Student: The target is an OmpR/PhoB-type domain-containing protein from Paenibacillus, possibly just one domain of it: MNEHKIYLRENCFIDFKKSIFMKKDLPCALTQNEIRLLELLTANSGQIVTYTALLAIFYDEIESRNLHVHMSRLRKKIEEVPRKPINLLSVRGIGYILVVQDPEIQRCAK

The starting binder is an antibody Fv: VH: DVQLVESGGGLVQPGGSLRLSCTVSGISISNYYMTWVRQAPGKGLEYIGYISTGGSTNYADSVKGRFTISKDTSKNTVYLQMNSLRAEDTAVYYCARNLTQLSQLDLWGQGTLVTVSS VL: DIQMTQSPSTLSASVGDRVTITCQSSQNSDDGLIVSWYQQKPGKAPKLLIYWDYILQSGVPSRFSGSGSGTEFTLTISSLQPDDFATYYCAGVRYGSPATFGQGTKLEIK

Predicted starting complex, target first:
Amino acid sequence: MNEHKIYLRENCFIDFKKSIFMKKDLPCALTQNEIRLLELLTANSGQIVTYTALLAIFYDEIESRNLHVHMSRLRKKIEEVPRKPINLLSVRGIGYILVVQDPEIQRCAK
Amino acid sequence: DVQLVESGGGLVQPGGSLRLSCTVSGISISNYYMTWVRQAPGKGLEYIGYISTGGSTNYADSVKGRFTISKDTSKNTVYLQMNSLRAEDTAVYYCARNLTQLSQLDLWGQGTLVTVSS
Amino acid sequence: DIQMTQSPSTLSASVGDRVTITCQSSQNSDDGLIVSWYQQKPGKAPKLLIYWDYILQSGVPSRFSGSGSGTEFTLTISSLQPDDFATYYCAGVRYGSPATFGQGTKLEIK
């Protein structure tokens, strides 16, 4: 298993080693904060990560109060249609969940 | 190959008890919420409850206090203990994997029939 | 306590028709309600079609779509195929609660 690459969907993956999101053949650079967010979200993939847990990444800095802005910017990089997300989903009043590609579904997709 | 196989169904008298098993292969149940859903003959689907990755459970009001969900991760098996059974508990019982906390029941077993009749 | 009221109970349609099935919820999407859709054929386990209101499950044909917000949610089949004659269920869930299924809609050949 390639531990530094996490696929969200077919041909779209986070490369933690290079700090990029590969959208098919198009690389998108990820900021340090976006990498830290994605590390927490992927470590808990398929499970809701609370606002408190996500904000702890920023050590309660003032910019971290704008969590939804950071998530909106991240969606612009990783989603096909940012306003209709399929991977980075907001669970209202609770937190965010990152839905990644299931390895079993990938094997059966042919 | 991922496969969920329910077993332990059968005929039981009202007031009786029955334990269902869901044996899973191809994935580890420790990584997913596991869910029970039932369907009375000719009727719709009814959610029973789940067991979380950490072992916490939640139940529909219709079965709360009578049914218990547990798991044995060493056997990769989920259990449904049914006590104080009633005629209205007659159904096909399915187990399902919940892929995400968004109630994404993407893998289902074939079901096992429980008949509660005197 | 989520109540999901599905309509119609039975729907007759021909191959090639556009079909819409509706589900009304006692809870609002603003309160964290999430809706999924399942297909079931006689003697078979249900099959997930749509989750999180509109996200198509992997391997499900693109003629299926989900939409809705507030208290009303719809499943649409854009061009009905012979394989689509089945019973359809919506399911509503809020984080931390058990799901609730609608009563089902039987889609029959006209």

How does it sit?

Tutor: Every structure and binding effect here is computed, not measured. Numbering is sequential along each chain; H: and L: mark the binder's heavy and light chains, and target residues have no prefix.

CDR-H3 lies across G46, Q47, I48, I97 and V99, with H:Q101 hydrogen bonding to the target's backbone and H:R97 forming a salt bridge with D102. CDR-L2 covers K84, P85, I86 and L89, while L:D30 pairs with R92 and L:Y95 rests on I48 and I94.

Student: What about H:L99->F? That CDR-H3 leucine only grazes G46 and D102.

Tutor: It brings a large predicted loss, with no reliable pose. The ring may be hard to accommodate in this design.

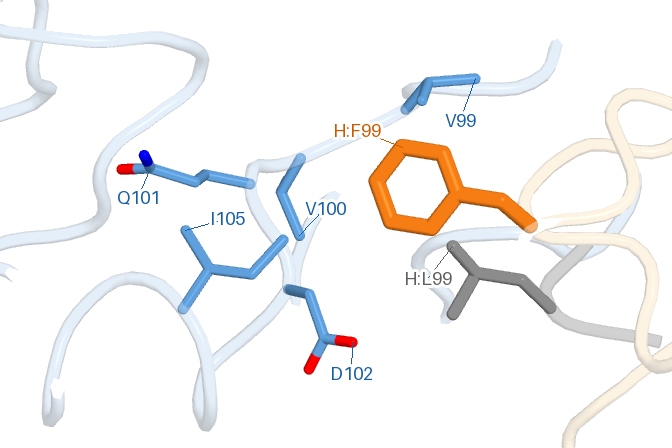
H:L99->F near V99, V100, Q101, D102 and I105, with the old side chain gray, the new one orange and target residues blue. Here and below, any dashes link polar atoms that lie close in one sampled model; a bond that most other predictions lack is treated as absent in the text.

Student: And H:S28->T with L:A99->P? Neither original residue keeps a contact with the target.

Tutor: Predicted binding is greatly reduced, and the pose is uncertain. Contacts don't explain it, though proline could distort CDR-L3.

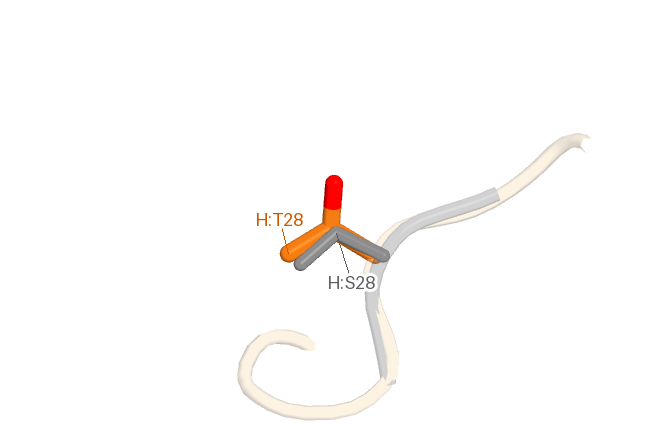
H:S28->T laid onto the earlier pose, with no target residue close enough to draw.

Student: What does H:L99->Y do to the spot beside G46 and D102?

Tutor: Predicted affinity decreases sharply, again without a dependable pose. The starting design seems to take aromatic rings poorly here.

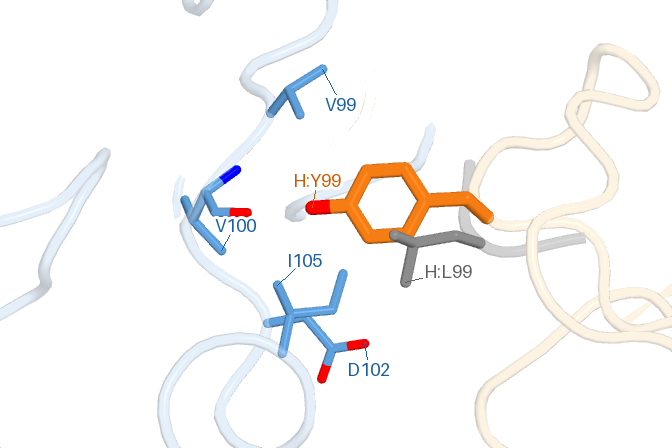
H:L99->Y laid onto the earlier pose, near V99, V100, D102 and I105.

Student: Next come H:G26->R in CDR-H1 and L:G32->N in CDR-L1, replacing glycines that make no steady contact.

Tutor: That is a predicted gain, and this becomes the best design so far. H:R26 brushes E104, and L:N32 brushes V91, R92 and I94. L:D31 now lies against R92, though H:T100 leaves V99. Replacing flexible glycines may steady the loops, but neither change can be credited alone.

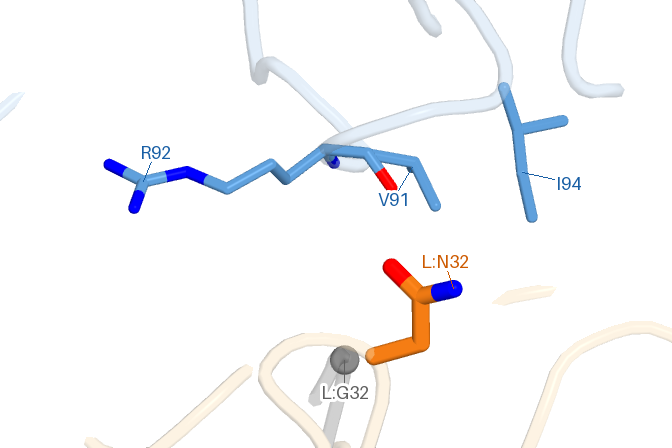
L:G32->N beside V91, R92 and I94.

Student: On that design, what about reverting H:R26->G and adding L:D31->Y? The arginine skims E104, and the aspartate has a salt bridge with R92.

Tutor: The predicted loss is large, and no clear pose emerges. Tyrosine cannot supply the negative charge that suits R92, a plausible cause, although the reversion may contribute.

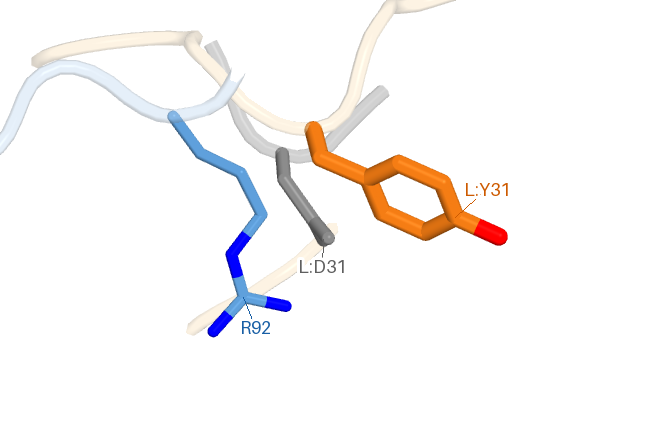
L:D31->Y laid onto the earlier pose, beside R92.

Student: Suppose H:L99->F goes into the best design so far, where the leucine has no steady contact.

Tutor: Predicted binding is improved, and the change is kept. H:F99 lies against V99 and D102. H:L102 moves from I97 to I48 and V91, and H:T53 hydrogen bonds to Q47 as H:Q101 lets go of it. The same change hurt the starting design, so the glycine replacements apparently create a setting in which the ring fits.

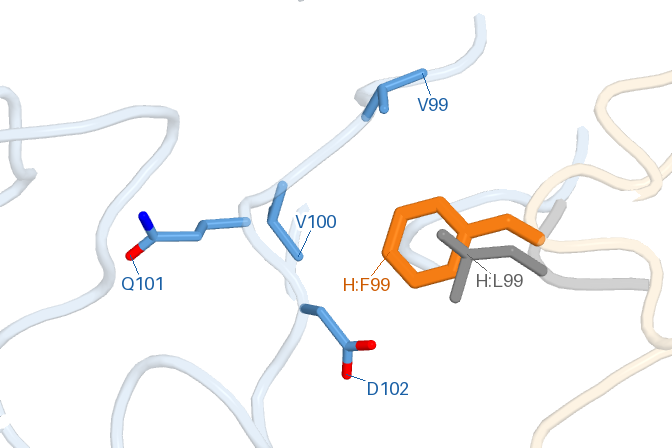
H:L99->F beside V99, V100, Q101 and D102.

Student: How about H:Y33->H with L:I55->H? The tyrosine just reaches Q47, and the isoleucine sits on I86 and L89.

Tutor: Predicted affinity decreases steeply. H:H33 makes no lasting contact. L:H55 keeps I86 but loses L89, and it hydrogen bonds to the P85 backbone while L:Y54 stops doing so. A polar ring probably suits this hydrophobic patch less well than isoleucine.

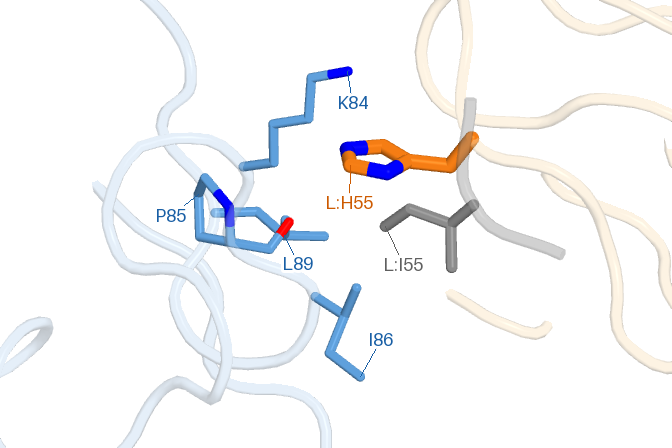
L:I55->H among K84, P85, I86 and L89.

Student: And L:W52->Y with L:S58->H, both in CDR-L2? The tryptophan covers L89, V91 and I97, while the serine has no regular partner.

Tutor: The pair gives a predicted gain and is carried forward. L:Y52 keeps L89 and hydrogen bonds to the S90 backbone, and L:H58 reaches I105. CDR-H3 regains its earlier contacts with Q47, I97 and V99, while H:L102 leaves I48 and V91 and H:T53 releases Q47. The new hydrogen bond, the wider reach or both may help.

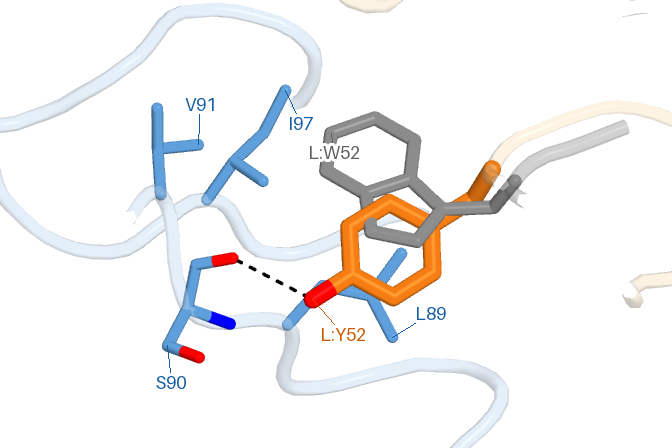
L:W52->Y beside L89, S90, V91 and I97.

Student: What of H:R26->K with H:F99->Y? The arginine is now near the like charge of R107, and the phenylalanine rests on D102.

Tutor: Predicted binding is essentially unchanged, so the best design so far stays. H:K26 grazes E104. H:Y99 keeps D102 and hydrogen bonds to the backbone of V100, Q101 and D102. Those bonds may only repay the cost of taking the hydroxyl out of water.

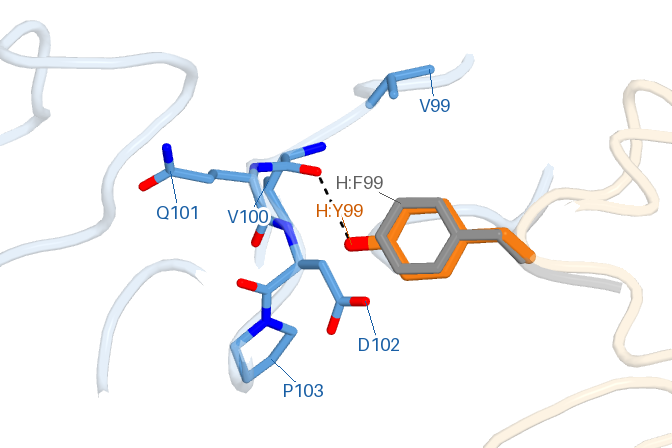
H:F99->Y beside V99, V100, Q101, D102 and P103.

Student: Then L:Y54->E? The tyrosine lies along K84 and hydrogen bonds to the P85 backbone.

Tutor: There is a large predicted loss, with no trustworthy pose. Glutamate might seem a natural partner for lysine, but the ring's fit and hydrogen bond probably matter more than charge.

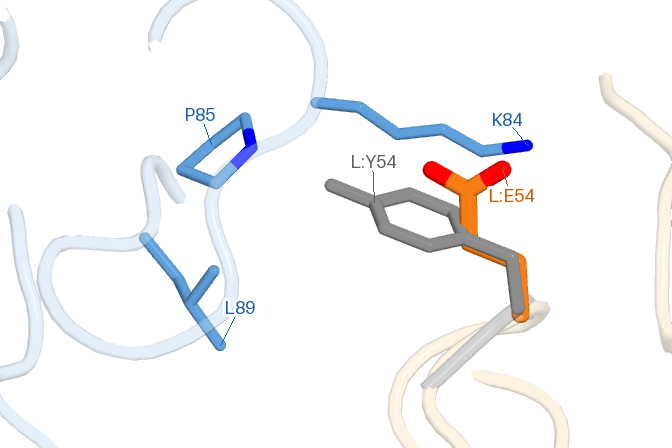
L:Y54->E laid onto the earlier pose, near K84, P85 and L89.

Student: What about H:Y33->D with H:F99->D? The first ring brushes Q47, and the second rests on D102.

Tutor: Predicted binding is heavily reduced, and the pose is unresolved. Both rings are gone, and an aspartate at H:99 would likely repel D102.

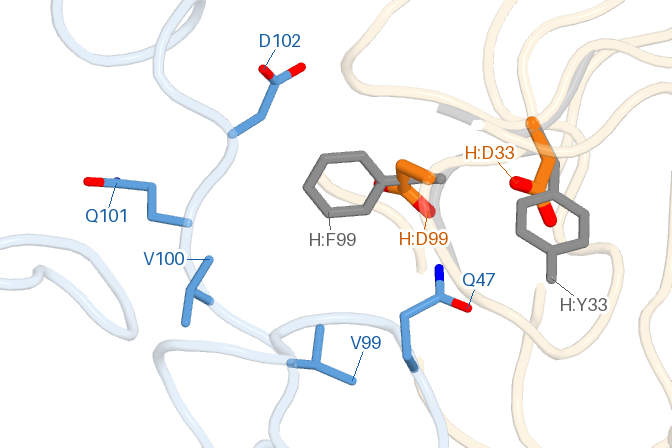
H:F99->D and H:Y33->D laid onto the earlier pose, near Q47, V99, V100, Q101 and D102.

Student: And H:Y33->L with L:Y54->D, replacing the tyrosines by Q47 and by K84 and P85?

Tutor: This too is a large predicted loss without a settled pose. It fits the glutamate result at L:54, although H:33 may share the blame.

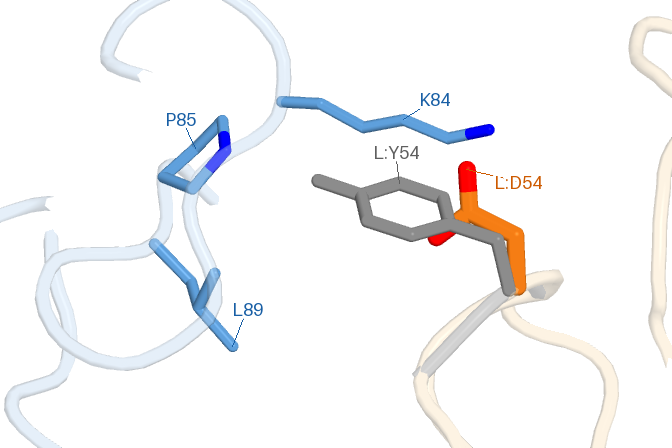
L:Y54->D laid onto the earlier pose, near K84, P85 and L89.

Student: Take H:Y32->S with the framework change L:Y51->R. The first tyrosine lightly touches D102 and P103, the second V99.

Tutor: Predicted affinity decreases greatly. H:S32 loses contact, and L:R51 only skims I86 and V99. The binder shifts, taking H:V2 off E104, H:T100 off V99 and H:L102 off I97. These rings may support the loops more than their light contacts suggest.

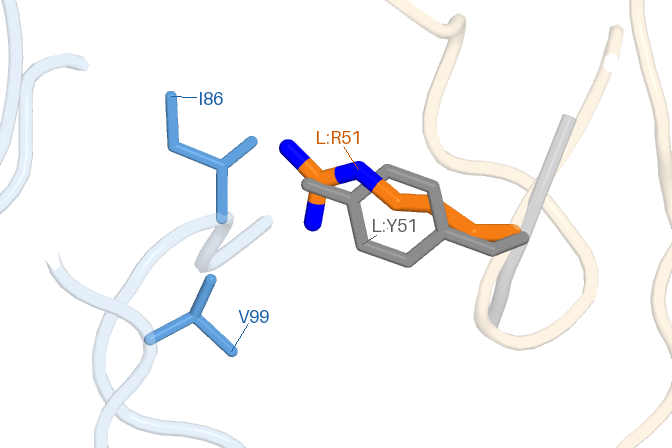
L:Y51->R near I86 and V99.

Student: How does L:Y52->N with L:Y95->L fare? L:Y52 holds L89 and the S90 backbone, and L:Y95 covers I48 and I94.

Tutor: Predicted binding is reduced, though less severely. L:L95 keeps both partners, whereas L:N52 hardly reaches L89 and loses the hydrogen bond. That points to the shorter side chain at L:52, without isolating it.

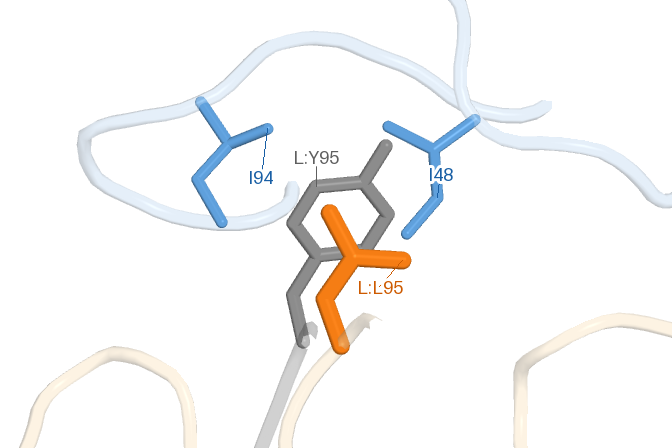
L:Y95->L against I48 and I94.

Student: And H:L102->W with L:D31->T? The leucine sits on I97, and the aspartate pairs with R92.

Tutor: The result is a large predicted loss. H:W102 lies on I48 and V91 instead, and L:T31 only brushes R92. The pose shifts, and H:V2, H:T100 and L:H58 lose E104, V99 and I105 respectively. Extra bulk and the missing salt bridge are both plausible causes.

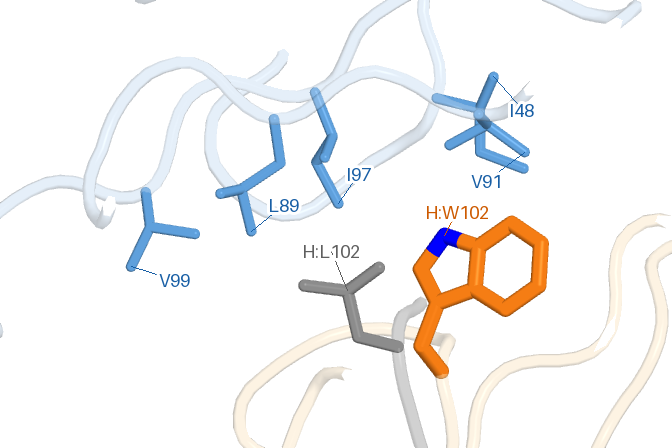
H:L102->W among I48, L89, V91, I97 and V99.

Student: What about H:R97->K with H:L102->I, at the salt bridge to D102 and the contact with I97?

Tutor: Conservative as they look, predicted affinity decreases sharply. H:K97 makes no steady contact, and H:I102 merely grazes I48 and I97. H:F99 moves from D102 to V99, H:T100 leaves V99, and H:V2 leaves E104. Reach and shape seem to matter beyond charge and hydrophobicity.

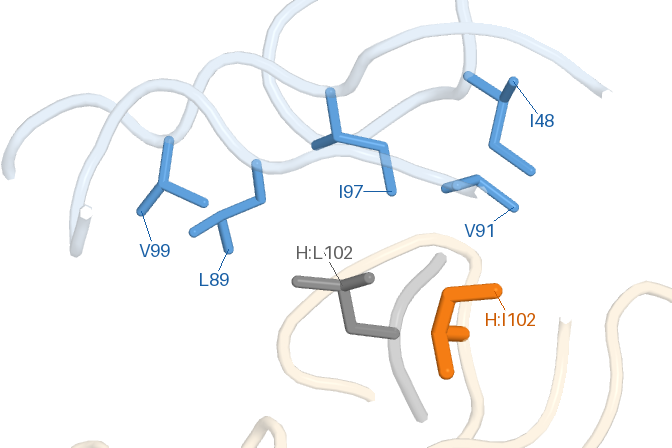
H:L102->I among I48, L89, V91, I97 and V99.

Student: And L:Y52->R, replacing the ring on L89 and its bond to S90?

Tutor: Predicted binding is much reduced. The binder takes a different pose, with L:R52 forming a salt bridge to E39. A charge probably fits poorly against L89, and the new pairing does not compensate.

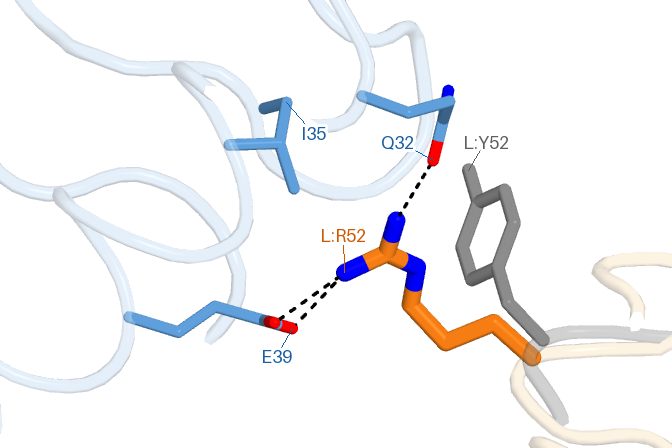
L:Y52->R near Q32, I35 and E39, with the old binder laid onto the new pose.

Student: What about H:Y32->H with L:Y54->H? One tyrosine skims D102 and P103, and the other holds K84 and P85.

Tutor: The predicted loss is large. The binder shifts, with H:H32 brushing L40 and L:H54 hydrogen bonding to the K17 backbone. The L:D31 salt bridge disappears, as do the H:I27 contact with E104 and the L:H58 contact with I105. Histidine's smaller, more polar ring seems unable to replace tyrosine at one or both sites.

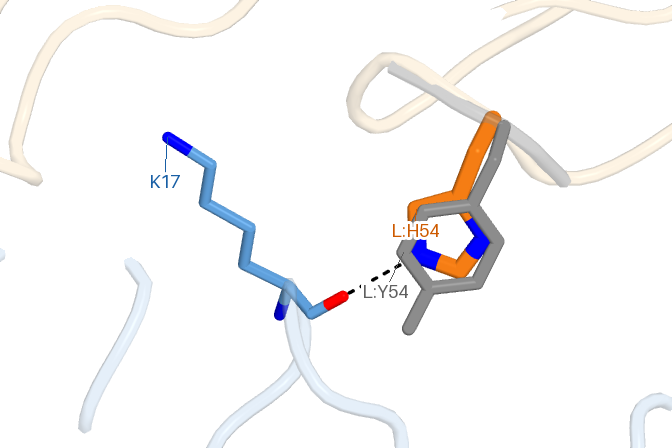
L:Y54->H beside K17, with the old binder laid onto the new pose.

Student: Which design is best overall?

Tutor: The one carrying H:G26->R, H:L99->F, L:G32->N, L:W52->Y and L:S58->H. It shows a large predicted gain over the start and has a confidently modelled interface: VH: DVQLVESGGGLVQPGGSLRLSCTVSRISISNYYMTWVRQAPGKGLEYIGYISTGGSTNYADSVKGRFTISKDTSKNTVYLQMNSLRAEDTAVYYCARNFTQLSQLDLWGQGTLVTVSS VL: DIQMTQSPSTLSASVGDRVTITCQSSQNSDDNLIVSWYQQKPGKAPKLLIYYDYILQHGVPSRFSGSGSGTEFTLTISSLQPDDFATYYCAGVRYGSPATFGQGTKLEIK

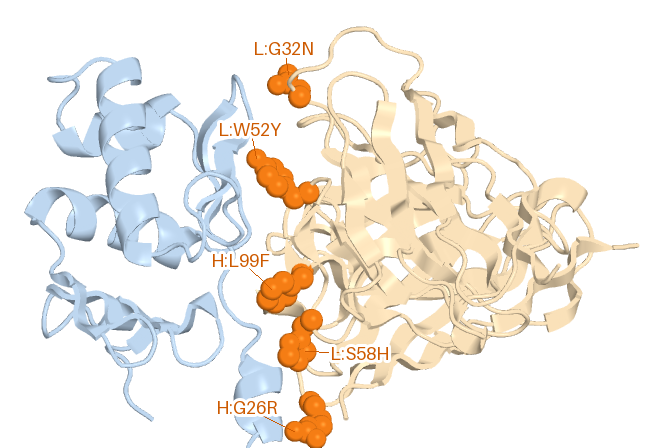
The final complex, with the target pale blue, the binder pale orange and side chains that differ from the start as orange spheres.

Student: So what does this target want from a binder?

Tutor: The predictions favor hydrophobic cover for I48, I86, L89, I94 and I97, supplied by H:L102, L:I55, L:Y52 and L:Y95. Backbone hydrogen bonds accompany it, from H:Q101 to G46 and I48, L:Y52 to S90, and L:Y54 to P85. They favor opposite charges on either side, H:R97 for D102 and L:D31 for R92, with L:H58 reaching I105. Phenylalanine suits H:99, and tyrosine appears tolerated, but neither works in the starting design, before H:R26 and L:N32 arrive.

They disfavor an acid at L:54 and arginine at L:52. With less certainty, because the changes came in pairs, they also disfavor an acid at H:99, histidine at L:55, disturbing either salt bridge, reshaping H:L102, or replacing the lightly touching tyrosines at H:32, H:33 and L:51.